# Refining a minibinder against a putative anti-sigma factor antagonist

The target is a putative anti-sigma factor antagonist from an unclassified bacterium.

Target sequence: MELMIERDGARVNIKPEEEIHFDNYKEVEAAIVKEIEAGATEVSLDLSNVTTLYSMTLGMFNKIAAAISEKGGRFVLTNINSDIRKVMKATRLDKIITVR

Starting binder: NRELSEEEKAELLAMVRKIFEEAMEGTVDLDAIEREIEKMDIDELVGYIHIFLGVEFDAVEELGDGSEELRRRLRVMNKVFNKLVKTLIEKLSQ

Here is the predicted structure of the unmutated complex.
């Protein structure tokens, strides 16, 4: 999977160039964890190319959000479509994961 | 939103673990699971979704990365998850 990564100090923006699903979500996780371990205090995941989120992807996001929060940082989802936003609100996952 | 009792949480956890075991064995009955989901109220559905995500995550850690068997099971788990979310959204719109 190709990922667009932009770094600005301790802020990192990661943009998957394709859908996130069960064959590739571990690559996204590894990229985010690498940035957290390198000292990123805010990691944003730009989901403009993602139309739906699978259950394993949401489980992964919860773990990432917990891990970066333990280090005083933030995990943020950006550019989610209306369907994903509705799911995040209905499930109350927007209270656990920051969505912009 | 009410928090689920410890008894309610334990019951939902048992249900999710059973679904995961059946997915591992290839014996999952999606129609039966759908019927059980449709009986749940909003608070049970939200609690079940959160427990469901936790169980799936633990299973990924236990089984490791990249096995085709794990991928097949995750597809089944995602189908169950989608029914949970659809049902929740339908109930919220009533």
């Amino acid at each position: 999977m190709e990922l667009m990564i932009e770094r600005d100090g301790a802020r990192v923006n990661i943009k998957p160039e394709e859908e996130i699903h069960f064959d590739n979500y571990k690559e996204v996780e590894a990229a985010i964890v690498k940035e957290i371990e390198a000292g990123a205090t805010e990691v944003s995941l730009d989901l403009s190319n993602v139309t739906t989120l699978y259950s394993m992807t949401l489980g992964m996001f919860n773990k990432i959000a917990a891990a970066i929060s333990e280090k005083g940082g933030r995990f943020v989802l950006t550019n989610i479509n209306s369907d994903i936003r509705k799911v995040m609100k209905a499930t109350r996952l927007d209270k656990i994961i920051t969505v912009r | 939103n009410r928090e689920l009792s410890e008894e309610e949480k334990a019951e939902l956890l048992a249900m999710v673990r059973k679904i995961f075991e059946e997915a591992m064995e290839g014996t999952v009955d999606l129609d039966a699971i759908e019927r059980e989901i449709e009986k749940m109220d909003i608070d049970e559905l939200v609690g079940y979704i959160h427990i469901f995500l936790g169980v799936e995550f633990d299973a990924v850690e236990e089984l490791g990365d990249g096995s085709e068997e794990l991928r097949r099971r995750l597809r089944v788990m995602n189908k169950v998850f989608n029914k949970l979310v659809k049902t929740l959204i339908e109930k919220l719109s009533q």

Every structure and binding outcome here comes from computation rather than experiment.

## Glu56Ala and Ile89Tyr

Q: Would these changes be expected to hurt how the starting binder sticks to the target?

A: Yes, they are predicted to hurt badly, so the starting binder remains the working design. The mutant cannot be placed reliably. The binder's Glu56, in helix 3, hydrogen-bonds to the target's Ser55 and Met56 backbone, which alanine's side chain cannot do. Ile89, in helix 4, only grazes the target. Either change could be responsible.

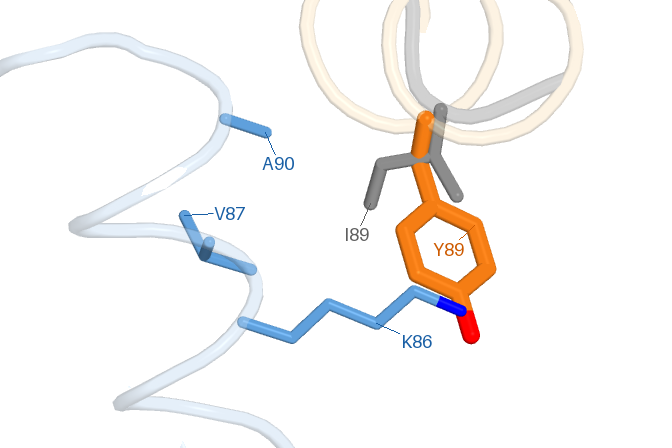
Ile89Tyr is overlaid on the earlier pose near target Lys86, Val87 and Ala90, with the old side chain gray, the new one orange and target residues blue. Only one of the repeated predictions is pictured each time, with dashes for its possible hydrogen bonds; only those that persist from model to model count as bonds in the text.

## Glu56Asp and Phe57Val

Q: Does this pair strengthen the binder's predicted hold?

A: No, predicted binding gets weaker. The shorter Asp56 keeps the hydrogen bond to the target's Ser55 but loses Met56, suggesting that length matters as well as charge. Next door, Phe57 rests against the target's Lys63, whereas valine only brushes Met56.

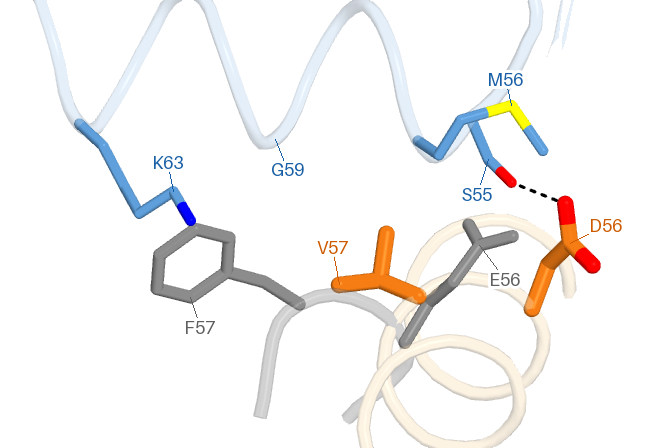
Phe57Val and Glu56Asp appear with target Ser55, Met56, Gly59 and Lys63.

## Val60Gln and Phe81Thr

Q: Is the computed effect on affinity enhancing, neutral or detrimental?

A: Detrimental. Phe81, in helix 4, covers the target's Ser55 and Leu58, while the small, polar threonine reaches only Ser55. Position 60 stays marginal. Lost hydrophobic contact may outweigh a new salt bridge between the binder's Arg75 and the target's Asp23.

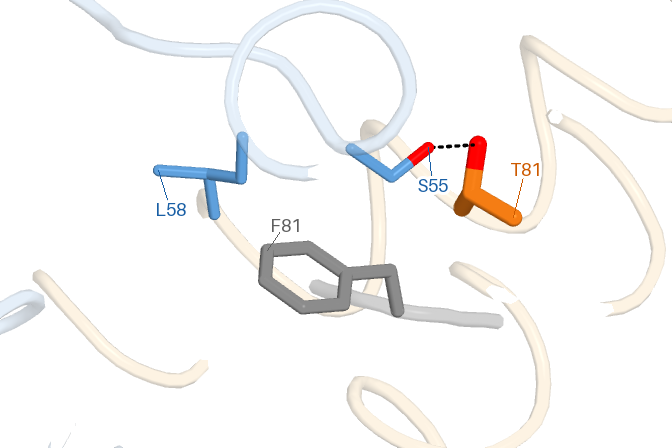
Phe81Thr is shown beside target Ser55 and Leu58.

## Glu56Tyr, Val60Asp and Leu88Trp

Q: Are these changes likely to hurt binding?

A: Yes, they are predicted to hurt severely, and no dependable complex emerges. Tyrosine replaces the hydrogen-bonding glutamate, and aspartate adds charge at the interface edge. Tryptophan may be too bulky where Leu88 meets the target's Ala90 and Thr91. Their effects cannot be separated.

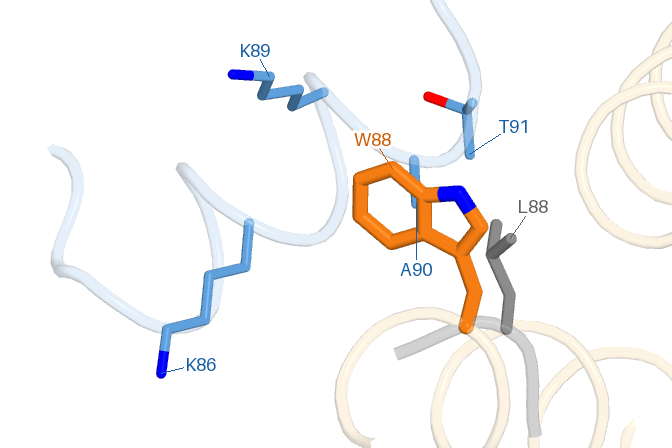
Leu88Trp is drawn with target Lys86, Lys89, Ala90 and Thr91.

## Glu61Leu, Leu88Phe and Leu92Val

Q: Does this trio tighten the modelled grip?

A: No, predicted binding gets much weaker, with no trustworthy placement. Glu61 has no lasting contact to lose, but both helix 4 leucines lie against the target's Ala90. Enlarging one and shortening the other may spoil that fit.

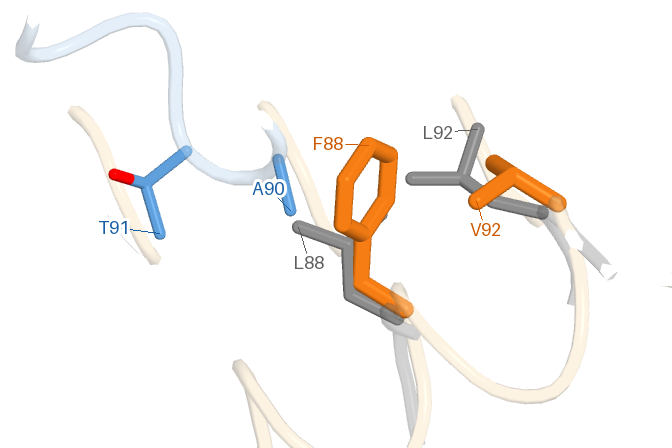
Leu88Phe and Leu92Val are overlaid on the earlier pose beside target Ala90 and Thr91.

## Phe81Ile

Q: How would you classify this change's predicted effect on affinity?

A: Strongly detrimental. This change alone leaves the binding arrangement uncertain. Isoleucine is hydrophobic, but like threonine it is shorter and branches near the backbone, so the target's Ser55 and Leu58 probably favor the ring's reach and shape.

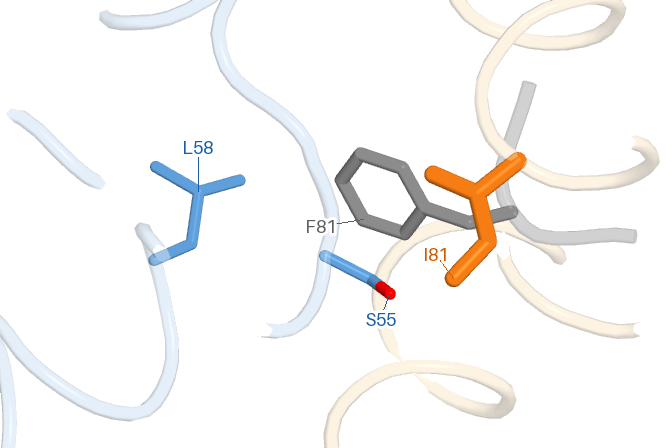
Phe81Ile appears next to target Ser55 and Leu58.

## Glu56Phe

Q: Would this change hurt the computed binding?

A: Yes, it is predicted to hurt. Phenylalanine still touches the target's Ser55 and Met56 but cannot hydrogen-bond, and the binder's Asp65 loses its packing with the target's Lys26. Filling the space at position 56 appears insufficient.

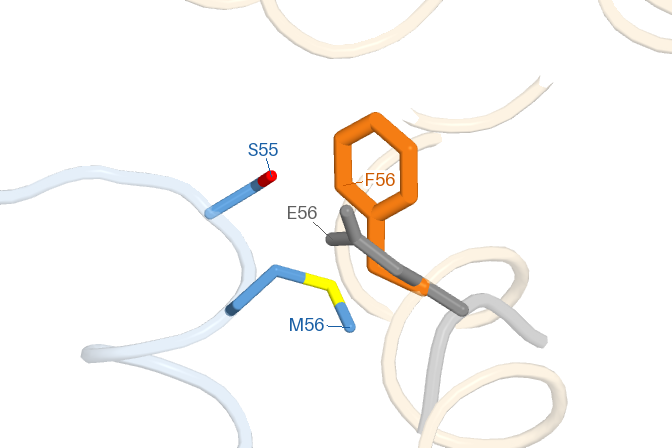
Glu56Phe is shown with target Ser55 and Met56.

## Asp43Trp, Glu56Ser and Arg75Trp

Q: Do these changes strengthen the expected hold?

A: No, predicted binding falls sharply, and the mutant finds no convincing position. Serine is probably too short to replace Glu56. Bulky tryptophans also replace Asp43, which skims the target's Arg92, and Arg75, which leans on its Phe22. No single change can be blamed.

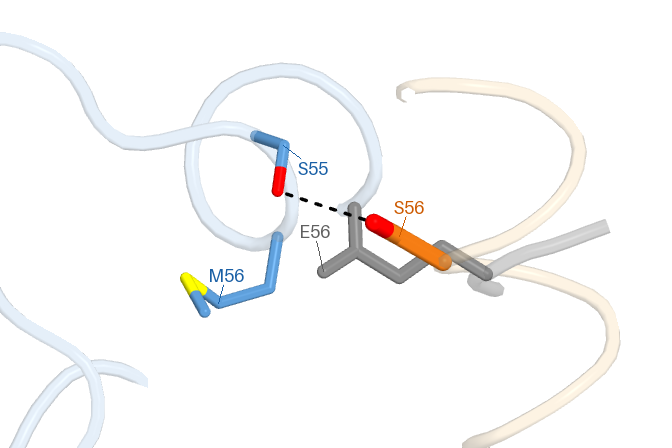
Glu56Ser is drawn beside target Ser55 and Met56.

## Phe57Leu

Q: Is this change predicted to be enhancing, neutral or detrimental?

A: Enhancing, and the mutant becomes the working design. Leucine gives up phenylalanine's contact with the target's Lys63, yet the binder's Arg71 now meets the target's Phe22, and Leu88 reaches its Val87. Removing the ring may let helix 4 settle better.

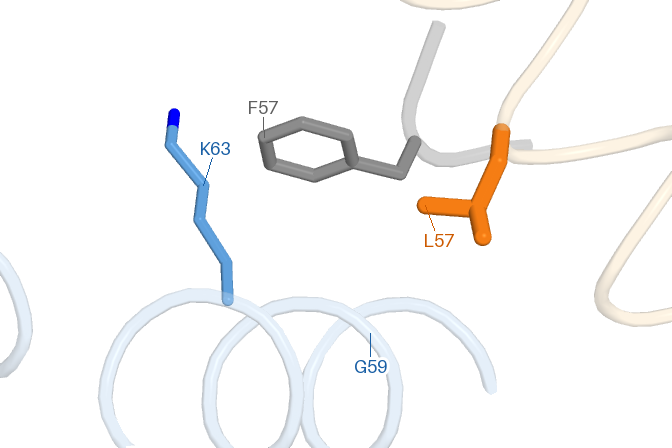
Phe57Leu appears near target Gly59 and Lys63.

## Val60Phe and Asn78Trp

Q: Should this pair hurt how the modelled binder sticks?

A: Yes, it is predicted to hurt. Asn78, in helix 4, lies against the target's Tyr54 and hydrogen-bonds to Ser55; tryptophan trades these for contact with Phe22. Both position 60 and Glu56 lose their packing against the target's Met56, so the larger rings may crowd this patch.

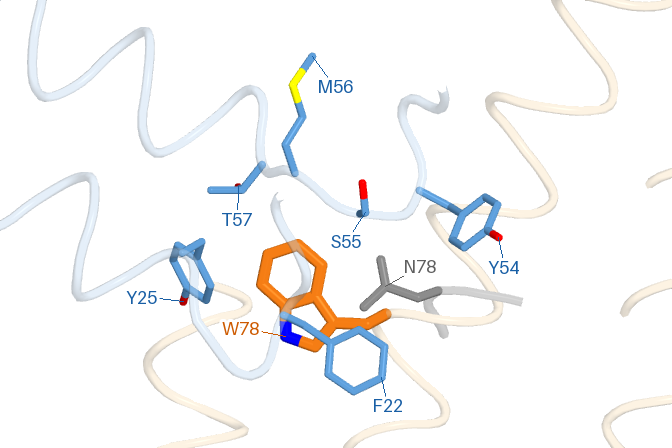
Asn78Trp is shown among target Phe22, Tyr25, Tyr54, Ser55, Met56 and Thr57.

## Glu56Phe, Leu57Met and Leu74Arg

Q: Does this combination strengthen predicted binding?

A: No, it is computed to get far weaker. Met57 reaches the target's Gly59, but position 56 again loses its hydrogen bonds. Leu74, in helix 4, sits against the target's Phe22 and Met56, and arginine leaves both, plausibly because charge suits that greasy surface poorly.

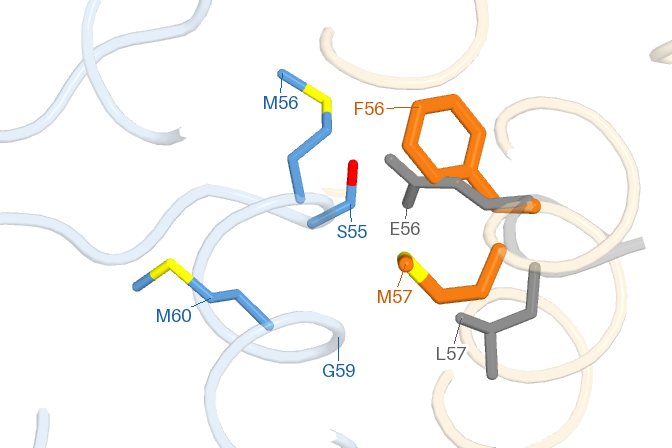
Glu56Phe and Leu57Met are drawn with target Ser55, Met56, Gly59 and Met60.

## Ile89Leu

Q: Would you class the modelled effect on affinity as enhancing, neutral or detrimental?

A: Neutral, so the working design keeps isoleucine. In this complex, both similarly sized side chains touch the target's Asp83 and Val87. The binder's Leu88 slips off the target's Val87 at little apparent cost.

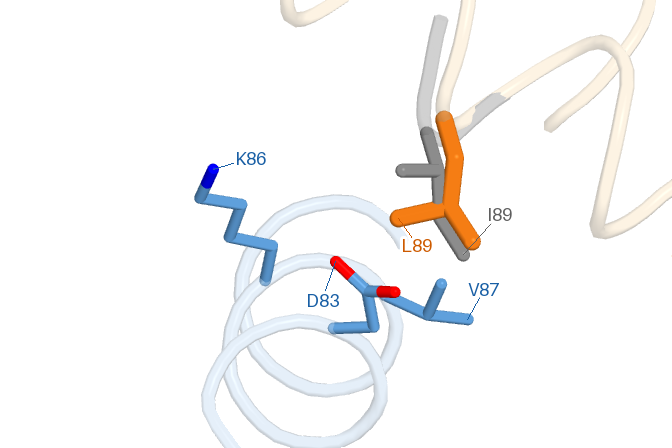
Ile89Leu appears beside target Asp83, Lys86 and Val87.

## Asn1His, Leu70Val and Leu74Ala

Q: Would these changes be expected to hurt binding?

A: No, they should help greatly, and this mutant becomes the working design. His1, at the binder's tip, gains contact with the target's Arg92. Ala74 still touches the target's Phe22 and Met56, while position 70 stays clear. The binder repositions: Asp43 forms a salt bridge with the target's Arg92, Val46 moves against that arginine, and His50 meets its Leu93. Smaller helix 4 side chains may permit this seating, but no change is tested alone.

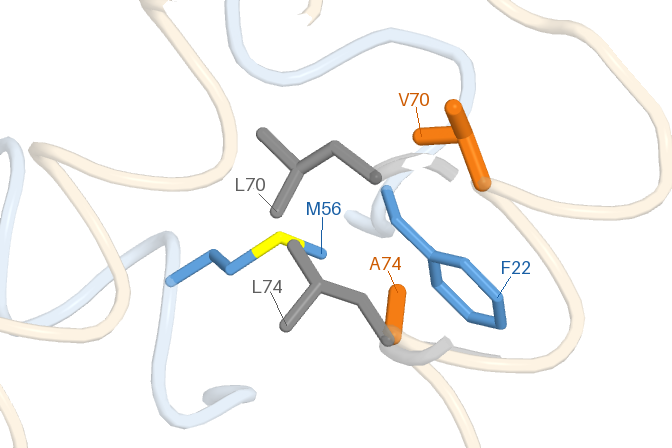
Leu74Ala and Leu70Val are shown with target Phe22 and Met56.

## Arg17Lys and Lys39Gly

Q: Does this pair strengthen the computed hold?

A: Yes, it strengthens predicted binding, and both changes join the working design. Neither position 17, in helix 1, nor position 39, in a loop, engages the target before or after, so contacts do not explain the gain.

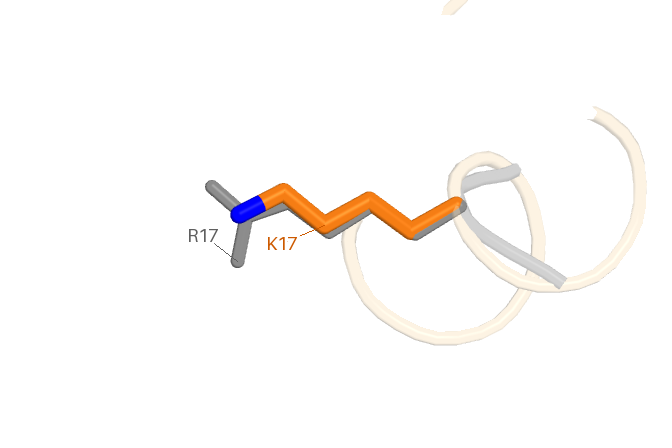
Arg17Lys is shown with no target residue near enough to draw.

## Lys9Thr, Glu44Gln and Ser93Ala

Q: Is the expected effect on affinity enhancing, neutral or detrimental?

A: Neutral, and the changes are not kept. These positions, in helices 1, 3 and 4, make no persistent target contact in either design, which fits their tolerance of altered charge and polarity.

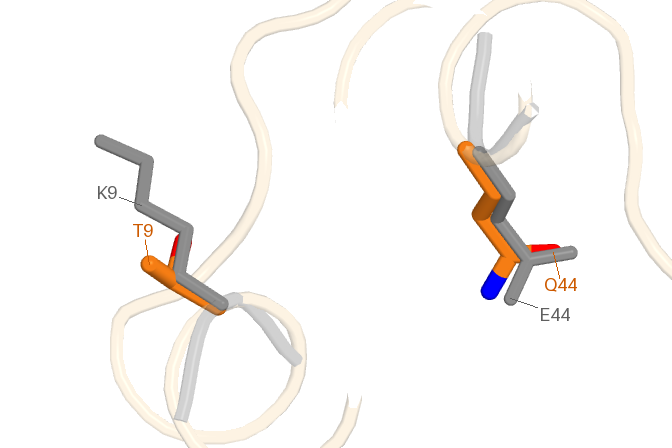
Lys9Thr and Glu44Gln appear with no target residue in range.

## His1Tyr, Asn78Ile and Phe81Thr

Q: Is this trio likely to hurt binding?

A: Yes, it is predicted to hurt badly. Tyr1 adds a hydrogen bond to the target's Arg92 and contact with its Ala90. However, Ile78 loses the target's Tyr54 and Ser55, and Thr81 loses its Leu58. The binder moves, breaking Asp43's salt bridge. The central losses probably outweigh the gains at the tip.

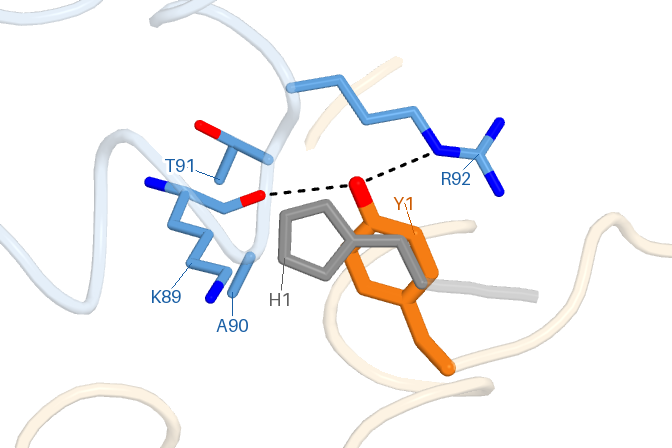
His1Tyr is shown near target Lys89, Ala90, Thr91 and Arg92, with the old binder overlaid on the new pose.

## Glu61Ala, Arg71Ala and Leu92Ile

Q: Do these changes strengthen the modelled grip?

A: No, predicted binding stays roughly where it was, and the working design stands. The alanines remove salt bridges from Glu61 to the target's Lys63 and from Arg71 to its Asp23. Ala71 still touches the target's Phe22, and Ile92 its Ala90. The bridges may matter little, or ending Glu61's repulsion from the target's Glu29 may compensate.

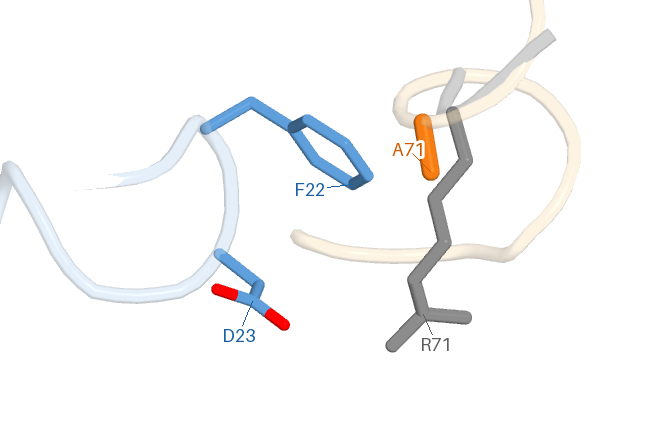
Arg71Ala is drawn beside target Phe22 and Asp23.

## Asp65Thr

Q: How would you classify the computed effect on affinity?

A: Detrimental, so aspartate stays. Neither side chain at this loop position holds a stable target contact in this complex, leaving the decline unexplained.

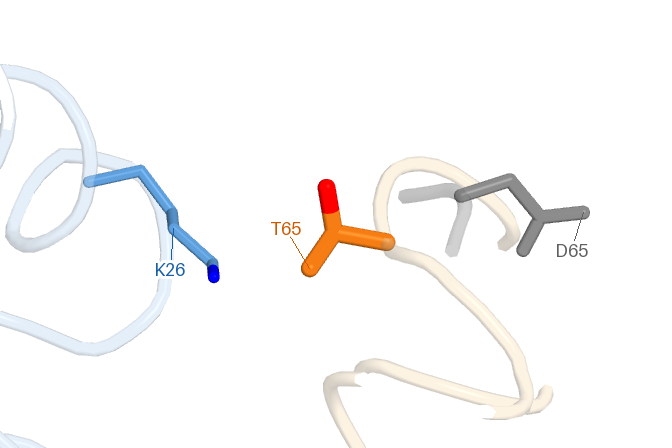
Asp65Thr appears near target Lys26.

## What the target wants from a binder

The best design carries Asn1His, Arg17Lys, Lys39Gly, Phe57Leu, Leu70Val and Leu74Ala. It is predicted to bind far better than the start, with a confidently modelled interface.

Final binder: HRELSEEEKAELLAMVKKIFEEAMEGTVDLDAIEREIEGMDIDELVGYIHIFLGVELDAVEELGDGSEEVRRRARVMNKVFNKLVKTLIEKLSQ

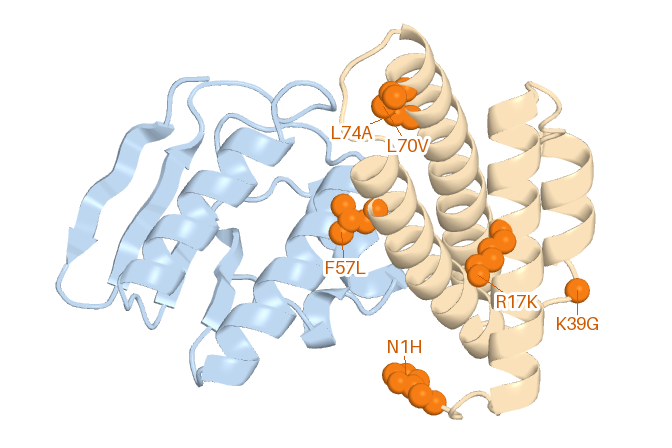
The whole final complex shows the target in pale blue, the binder in pale orange and the changed side chains as orange spheres.

Around the target's Ser55, the predictions favor a long hydrogen-bonding glutamate at binder position 56, a compact polar asparagine at 78 and phenylalanine at 81, which joins Leu53 against the target's Leu58. Every mutant altering 56, 78 or 81 fares worse, though only Glu56Phe and Phe81Ile are tested alone.

Nearby, they favor moderate bulk. Leucine beats phenylalanine at 57 and reaches the target's Lys63 in the final complex. Small nonpolar residues at 70 and 74 appear to suit the target's Phe22.

At the other end, the favored arrangement surrounds the target's Arg92 with the binder's His1, Asp43 and Val46. The binder's His50 hydrogen-bonds to the target's Thr91 backbone, while aliphatic residues at 49, 85, 88 and 92 cover the target's Val87, Ala90 and Thr91.

The predictions argue against smaller branched residues at 81 and, less certainly, against aromatics at 88 or arginine at 74. They also favor keeping Lys17, Gly39 and Asp65, for reasons the contacts do not reveal.